Nanobody mutations at a mixed hydrophobic and basic face of an integrase-like protein

A protein surface that is greasy in one patch and positively charged in the next asks two things of a binder at once: side chains that can bury themselves against aromatic and aliphatic groups, and polar groups that can satisfy what lies between them. The integrase-like protein from Sphingobacteriaceae studied here, possibly one domain of a longer chain, presents such a surface. The binder is a nanobody, a single antibody domain that reaches its target mainly through three loops, CDR1, CDR2 and CDR3.

Target sequence: MRTNINLLFYLKKRSTYKNGPVAIYLRFTVDGQRAEASTGKTCDPSRWNTQADRAIGTKEDARTLNSYLDTLQAKAQEIHRWMTANDEMVTAESLKNRFIYW
Starting nanobody sequence: QVQLQESGGGLVQAGGSLRLSCAASRSNGYPLAMNWYRQPPGMQRELVATINLVDITDYADSVKGRFTISRDRARNTVYLQMNSLKPEDTGVYYCNAKMAHVDTGDEYEYWGQGTQVTVSS

Computed backbone of the complex, before any changes:
Amino acid sequence: MRTNINLLFYLKKRSTYKNGPVAIYLRFTVDGQRAEASTGKTCDPSRWNTQADRAIGTKEDARTLNSYLDTLQAKAQEIHRWMTANDEMVTAESLKNRFIYW
Amino acid sequence: QVQLQESGGGLVQAGGSLRLSCAASRSNGYPLAMNWYRQPPGMQRELVATINLVDITDYADSVKGRFTISRDRARNTVYLQMNSLKPEDTGVYYCNAKMAHVDTGDEYEYWGQGTQVTVSS
């Protein structure tokens, strides 16, 4: 059984945020339900492109961060394919759990 | 609370090998990174190796090619394989975990007590 997923990187600002780098989270969306996990990386909001869900710029720090995010996305897609091939039920929470414990 | 317990340290001759282990206790979180640090005699603690959420590794230049960090998820244990040891590798080796809480995403850090590694000439 095949289920469509959506993956989005975003900056998770806390209500106490004032300035500086913000933690980057990966959101898993499956059938309108959401789950999220920290990526362990941060980005200053002024250096983040929300439409691209990636860091702005071509300098080495932005390229390194974006390469890491690409790797996380590829891993999440690999896990989704594995779960589908093994007839596991794919939900936002189950995908997240496989991702953080893979 | 996560408790980190290092083992595998000891006295070894130059050119020898040791494998350090760091067993993590139960937790309400998941590791964003597991790290090995060392503190040489009379010096500040320094990062040696790191393994992240998706098993990508990185190393201090002084240990590249000689040290390998790895993880056994089933045993909740991280390892540091140290080959071609030199006297300058002598120090107290600490396990470090940067964790995220499963429900809230709050991040916190834990340290082990350390294990002594002594490399003789």

Residues are numbered sequentially along each chain as shown, not by an antibody scheme. On the target, one helix offers Y68, T71, L72 and K75, and another offers K96, F99, I100 and Y101. Strand residues Y25, E36, A37 and S38 lie alongside, with R14, T39, G40 and W102 in loops. In the starting nanobody, CDR1 contributes Y30 and L32, CDR2 contributes L53, V54 and I56, and CDR3 contributes V102, G105, D106 and E107. Framework residue R73 hydrogen-bonds to the backbone of target W102 and packs against that residue. Every structure and every outcome described below is computed, not measured in the laboratory. Each variant is compared with the template, the best design so far, which at first is the starting nanobody.

The first variant carries V54→I in CDR2. In the template, V54 rests against target L72 and K75. The mutation leaves computed binding about unchanged, and the template stays. I54 now touches Y68, T71 and L72, while neighbouring I56 loses its contact with T71. The likely reason for the even result is that one contact is exchanged for another, between two similar aliphatic side chains.

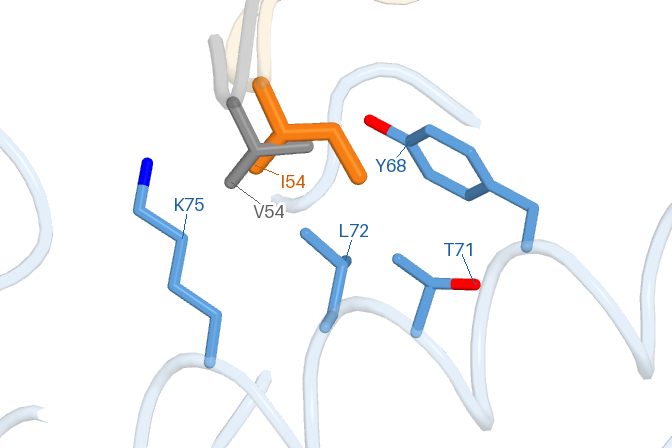
Nanobody mutation V54→I near target residues Y68, T71, L72 and K75, with the old side chain in gray, the new one in orange and the target's residues in blue. In every panel, a dashed line is a polar contact in that particular model; only those that persist from model to model count as bonds in the text.

Next comes A100→V in CDR3. A100 is a small residue making only slight contact with target S38. The variant underperforms the template in silico and is set aside. Its predicted placement is too uncertain for new contacts to be read. The added bulk of valine may be hard to fit here, though the contacts cannot confirm it.

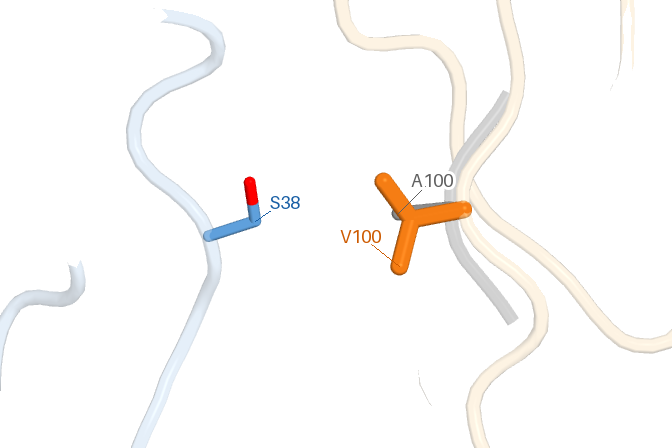
Nanobody mutation A100→V beside target residue S38, with the variant laid onto the earlier design's pose.

A triple variant then changes CDR1: G29→L + Y30→R + L32→I. G29 grazes target Y101. The side chain of Y30 hydrogen-bonds to the backbone of S38 and the ring packs against I100, while L32 sits against S38 and G40. Together the mutations are predicted to impair binding, and the template is kept. No reliable contacts emerge for the new residues. Replacing an aromatic ring with a positive charge beside a hydrophobic isoleucine is a plausible cost, but the three changes cannot be separated.

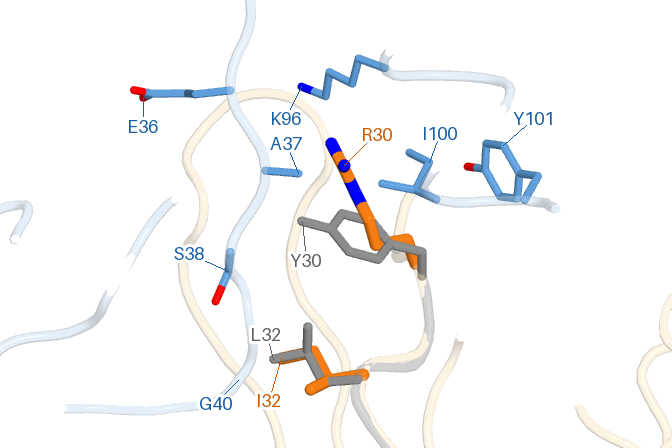
Nanobody mutations Y30→R and L32→I near target residues E36, A37, S38, G40, K96, I100 and Y101, with the variant laid onto the earlier design's pose.

I56→L returns to CDR2, where I56 packs against target T71. Computed binding barely moves, so the template remains. L56 still packs against T71, as might be expected when one aliphatic side chain replaces another of the same size.

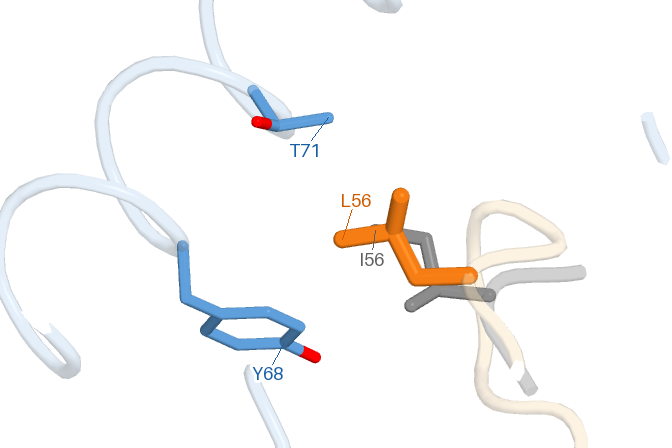
Nanobody mutation I56→L near target residues Y68 and T71.

The following variant combines V54→Y + T104→I + D106→N. V54 packs against L72 and K75, T104 lightly touches K12, R14 and Y25, and D106 forms a salt bridge with R14. Computed binding goes down, and the mutations are not carried forward. The new interface is poorly defined. Asparagine carries no charge and so cannot keep the salt bridge, which may contribute, but the larger tyrosine and the isoleucine are equally open to blame.

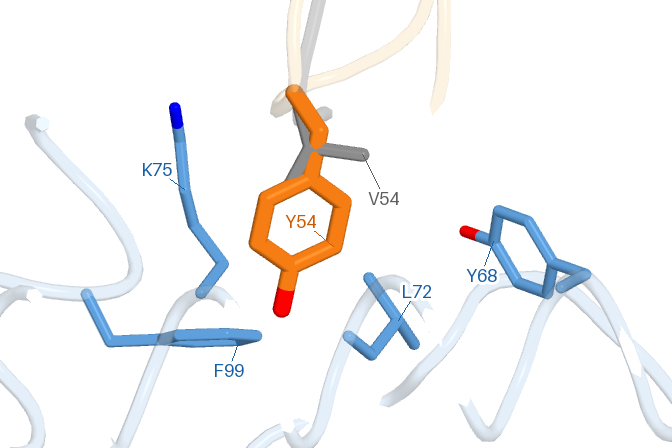
Nanobody mutation V54→Y near target residues Y68, L72, K75 and F99, with the variant laid onto the earlier design's pose.

Three adjacent CDR3 positions change in G105→Y + D106→E + E107→I. The backbone of G105 hydrogen-bonds to target Y25, D106 pairs with R14, and E107 hydrogen-bonds to S38. This variant also underperforms in silico, leaving the template in place. The model gives no trustworthy position for the altered loop. Isoleucine cannot replace the side-chain hydrogen bond of E107, a likely loss, although the bulky tyrosine may matter as much.

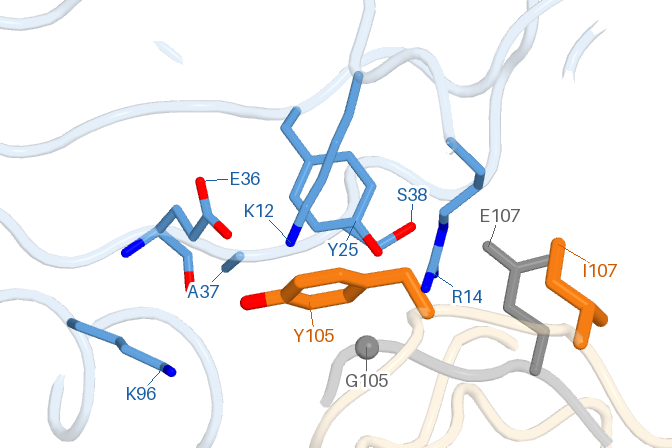
Nanobody mutations G105→Y and E107→I near target residues K12, R14, Y25, E36, A37, S38 and K96, with the variant laid onto the earlier design's pose.

One mutation in each loop makes up the next variant: Y30→I + L53→Q + G105→N. Y30 bonds to the backbone of S38 and packs against I100, L53 packs against F99 and I100, and G105 makes its backbone hydrogen bond to Y25. The combination is predicted to impair binding, and the template does not change. Again the contacts are unresolved. Isoleucine lacks the tyrosine hydroxyl, and glutamine puts a polar group where a hydrophobic one was buried; either could explain the drop, and the variant does not say which.

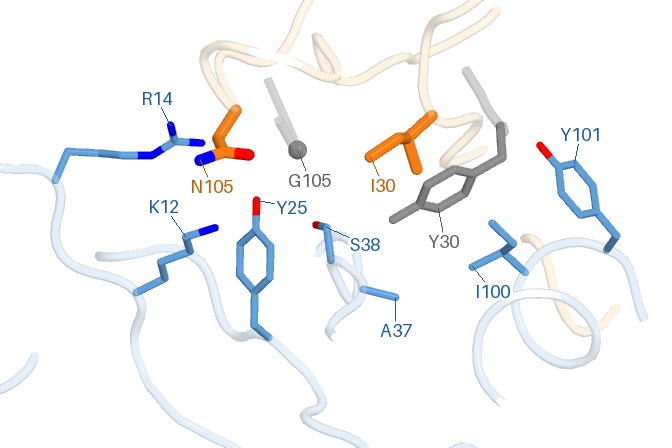
Nanobody mutations Y30→I and G105→N near target residues K12, R14, Y25, A37, S38, I100 and Y101, with the variant laid onto the earlier design's pose.

V102→D tests a single CDR3 position whose backbone hydrogen-bonds to target K96. The variant falls below the template in computed binding and is dropped. A negative charge near a lysine might have been expected to help, yet the model finds no dependable arrangement for D102, and the contacts do not explain why.

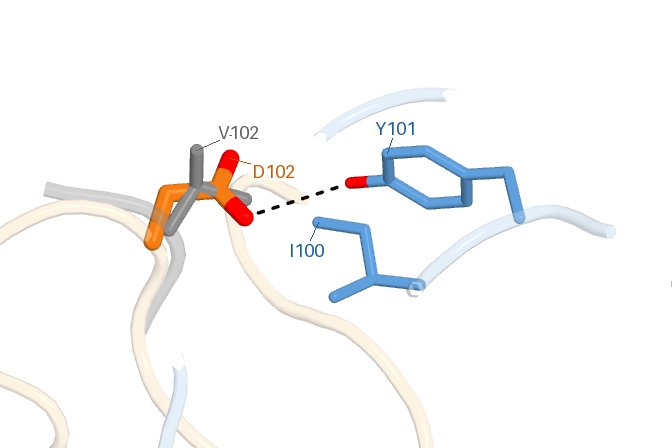
Nanobody mutation V102→D near target residues I100 and Y101.

In CDR1, L32→Y alters a leucine that packs against S38 and G40. It too underperforms the template, which is retained. No settled contacts are predicted for Y32. A tyrosine is larger than the leucine it replaces, so crowding is a reasonable guess.

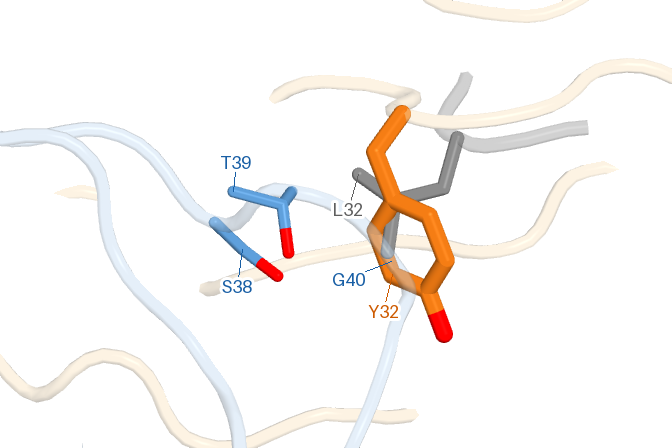
Nanobody mutation L32→Y near target residues S38, T39 and G40.

G105→N is now made alone. G105 has no side chain and meets the target through its backbone hydrogen bond to Y25. The variant far outperforms the template in silico and becomes the new template. The backbone bond to Y25 remains, and the N105 side chain adds hydrogen bonds to the backbone of E36 and to K96, as well as packing against Y25 and A37. The gain probably comes from a compact polar group meeting polar partners that glycine could not reach. The same mutation was present in the weaker Y30→I + L53→Q combination, so the trouble there most likely came with its companions.

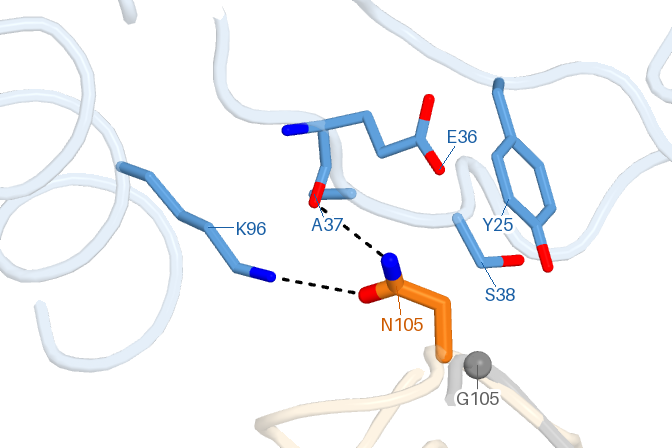
Nanobody mutation G105→N near target residues Y25, E36, A37, S38 and K96.

On this new template, N52→S + A100→G + N105→V is tried. N52 in CDR2 packs against target Y68, A100 touches S38 lightly, and N105 holds the contacts just described. Computed binding drops by a wide margin, and the template stands. The new residues have no well-supported positions. Valine's side chain cannot form hydrogen bonds, which probably accounts for part of the fall, though the other two mutations may add to it.

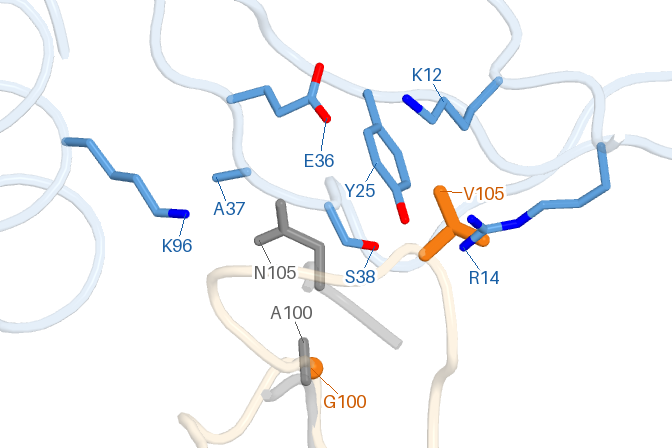
Nanobody mutations N105→V and A100→G near target residues K12, R14, Y25, E36, A37, S38 and K96, with the variant laid onto the earlier design's pose.

N105→D examines the same position by itself, exchanging the neutral amide that bonds to K96 and the backbone of E36 for a carboxylate of nearly equal size. The variant is far weaker by prediction, and N105 is kept. The contacts of D105 cannot be assigned with confidence. Since size hardly changes, the negative charge is the likely problem, even with K96 close by.

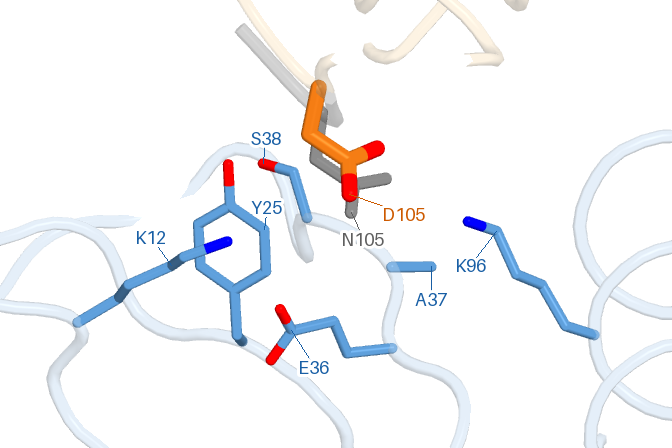
Nanobody mutation N105→D near target residues K12, Y25, E36, A37, S38 and K96.

V54→I is repeated on the improved template, where V54 packs against T71, L72 and K75. As before, the result is close to level, and valine stays. I54 touches Y68, T71 and L72, gaining the tyrosine and giving up the lysine, a trade that again seems to cancel out.

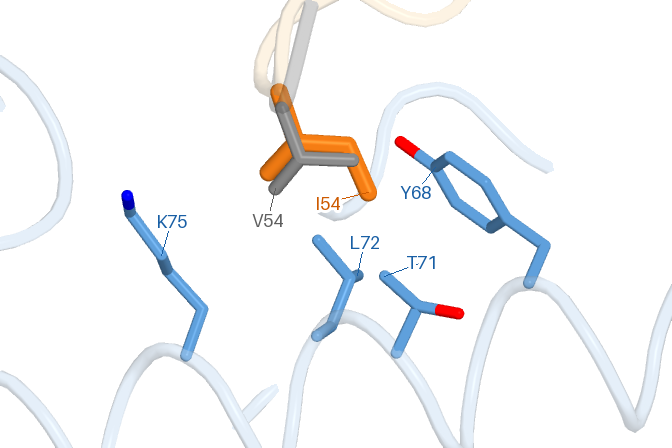
Nanobody mutation V54→I near target residues Y68, T71, L72 and K75, made on the template that carries N105.

The next variant joins P31→I + N52→M + D106→E. P31 in CDR1 has no steady contact with the target, N52 packs against Y68, and D106 forms the salt bridge with R14. Computed binding goes up strongly, and all three mutations enter the template. I31 still makes no steady contact, M52 keeps the packing against Y68, and E106 only grazes R14. Elsewhere, Y30 gains Y101, L53 exchanges F99 for T39 and L72, and V54 loses L72. Methionine offers Y68 a longer, more hydrophobic side chain than asparagine, which may help, but the credit cannot be divided among the three.

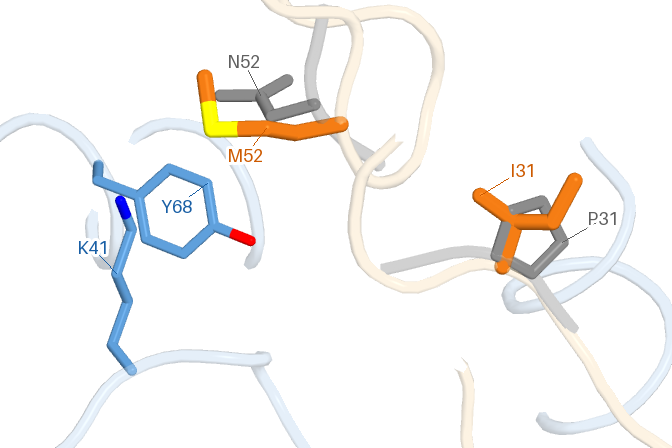
Nanobody mutations N52→M and P31→I near target residues K41 and Y68.

L53→N changes the CDR2 leucine that now packs against T39 and L72. The variant is predicted to bind far less well, and L53 is restored. N53 has no clearly modelled contacts. The likely cause is the loss of a hydrophobic side chain from a largely hydrophobic patch.

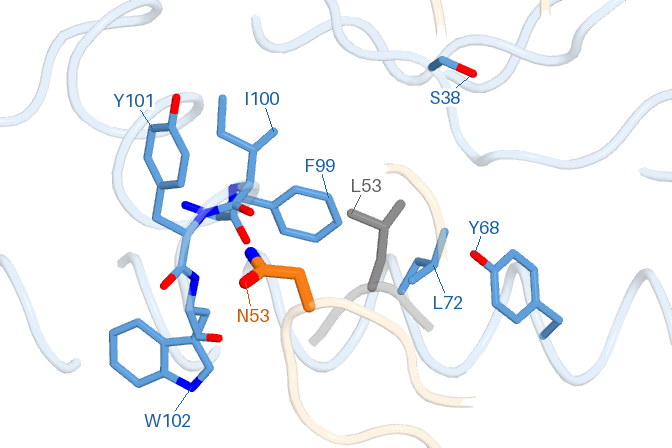
Nanobody mutation L53→N near target residues S38, Y68, L72, F99, I100, Y101 and W102, with the variant laid onto the earlier design's pose.

K98→E reverses the charge of a CDR3 residue that has no steady contact with the target. Computed binding is about the same, and K98 remains in the template. E98 just reaches G40, and E107 gains packing against S38. These small additions make no clear difference, perhaps because position 98 lies at the margin of the interface.

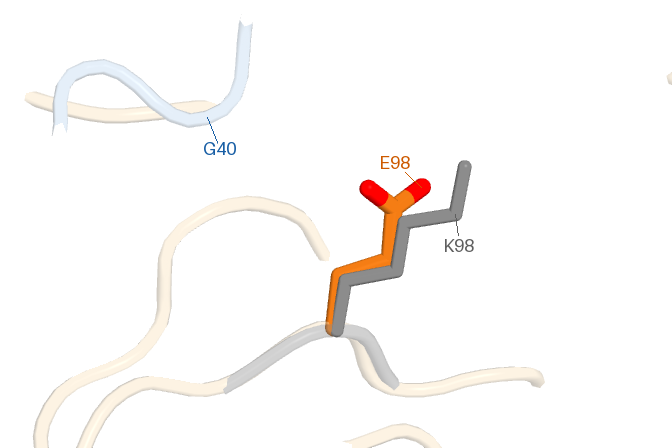
Nanobody mutation K98→E near target residue G40.

The best design overall is therefore the starting nanobody with G105→N, P31→I, N52→M and D106→E, and its computed binding is far stronger than that of the start.

Final nanobody sequence: QVQLQESGGGLVQAGGSLRLSCAASRSNGYILAMNWYRQPPGMQRELVATIMLVDITDYADSVKGRFTISRDRARNTVYLQMNSLKPEDTGVYYCNAKMAHVDTNEEYEYWGQGTQVTVSS

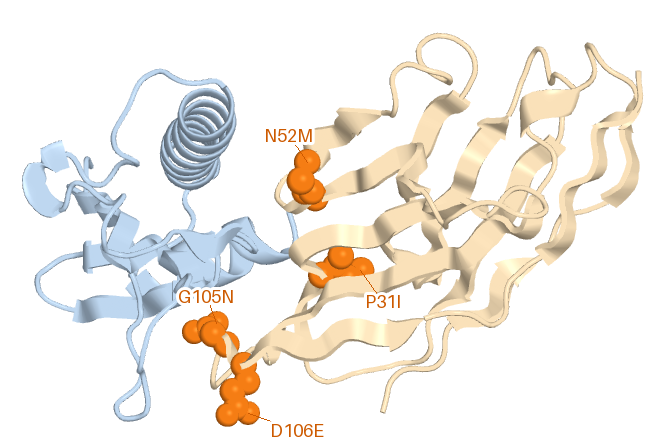
The whole final complex, with the target in pale blue, the nanobody in pale orange and the side chains that differ from the start as orange spheres.

What this target wants from a binder, as far as the predictions show, is a polar anchor in CDR3 beside a hydrophobic CDR2. The clearest preference is for asparagine at 105, where the side chain bonds to K96 and the backbone of E36; aspartate alone is strongly disfavored, and valine and tyrosine appear only in weaker combinations. Position 53 favors leucine, since asparagine alone costs much. Positions 54 and 56 accept either of two similar aliphatic side chains, so little is to be gained there by such swaps. At 52, methionine against Y68 belongs to a successful combination, but its own share is unproven.

In CDR1, the predictions favor keeping L32 over tyrosine, and Y30 is best left alone, though its replacements were only tested alongside other mutations. In CDR3, valine at 100 and aspartate at 102 are best avoided. The salt bridge from D106 to R14 seems dispensable, because the best design lacks it, while E107 is worth keeping for its hydrogen bond to S38, with the caution that its loss was never tested alone.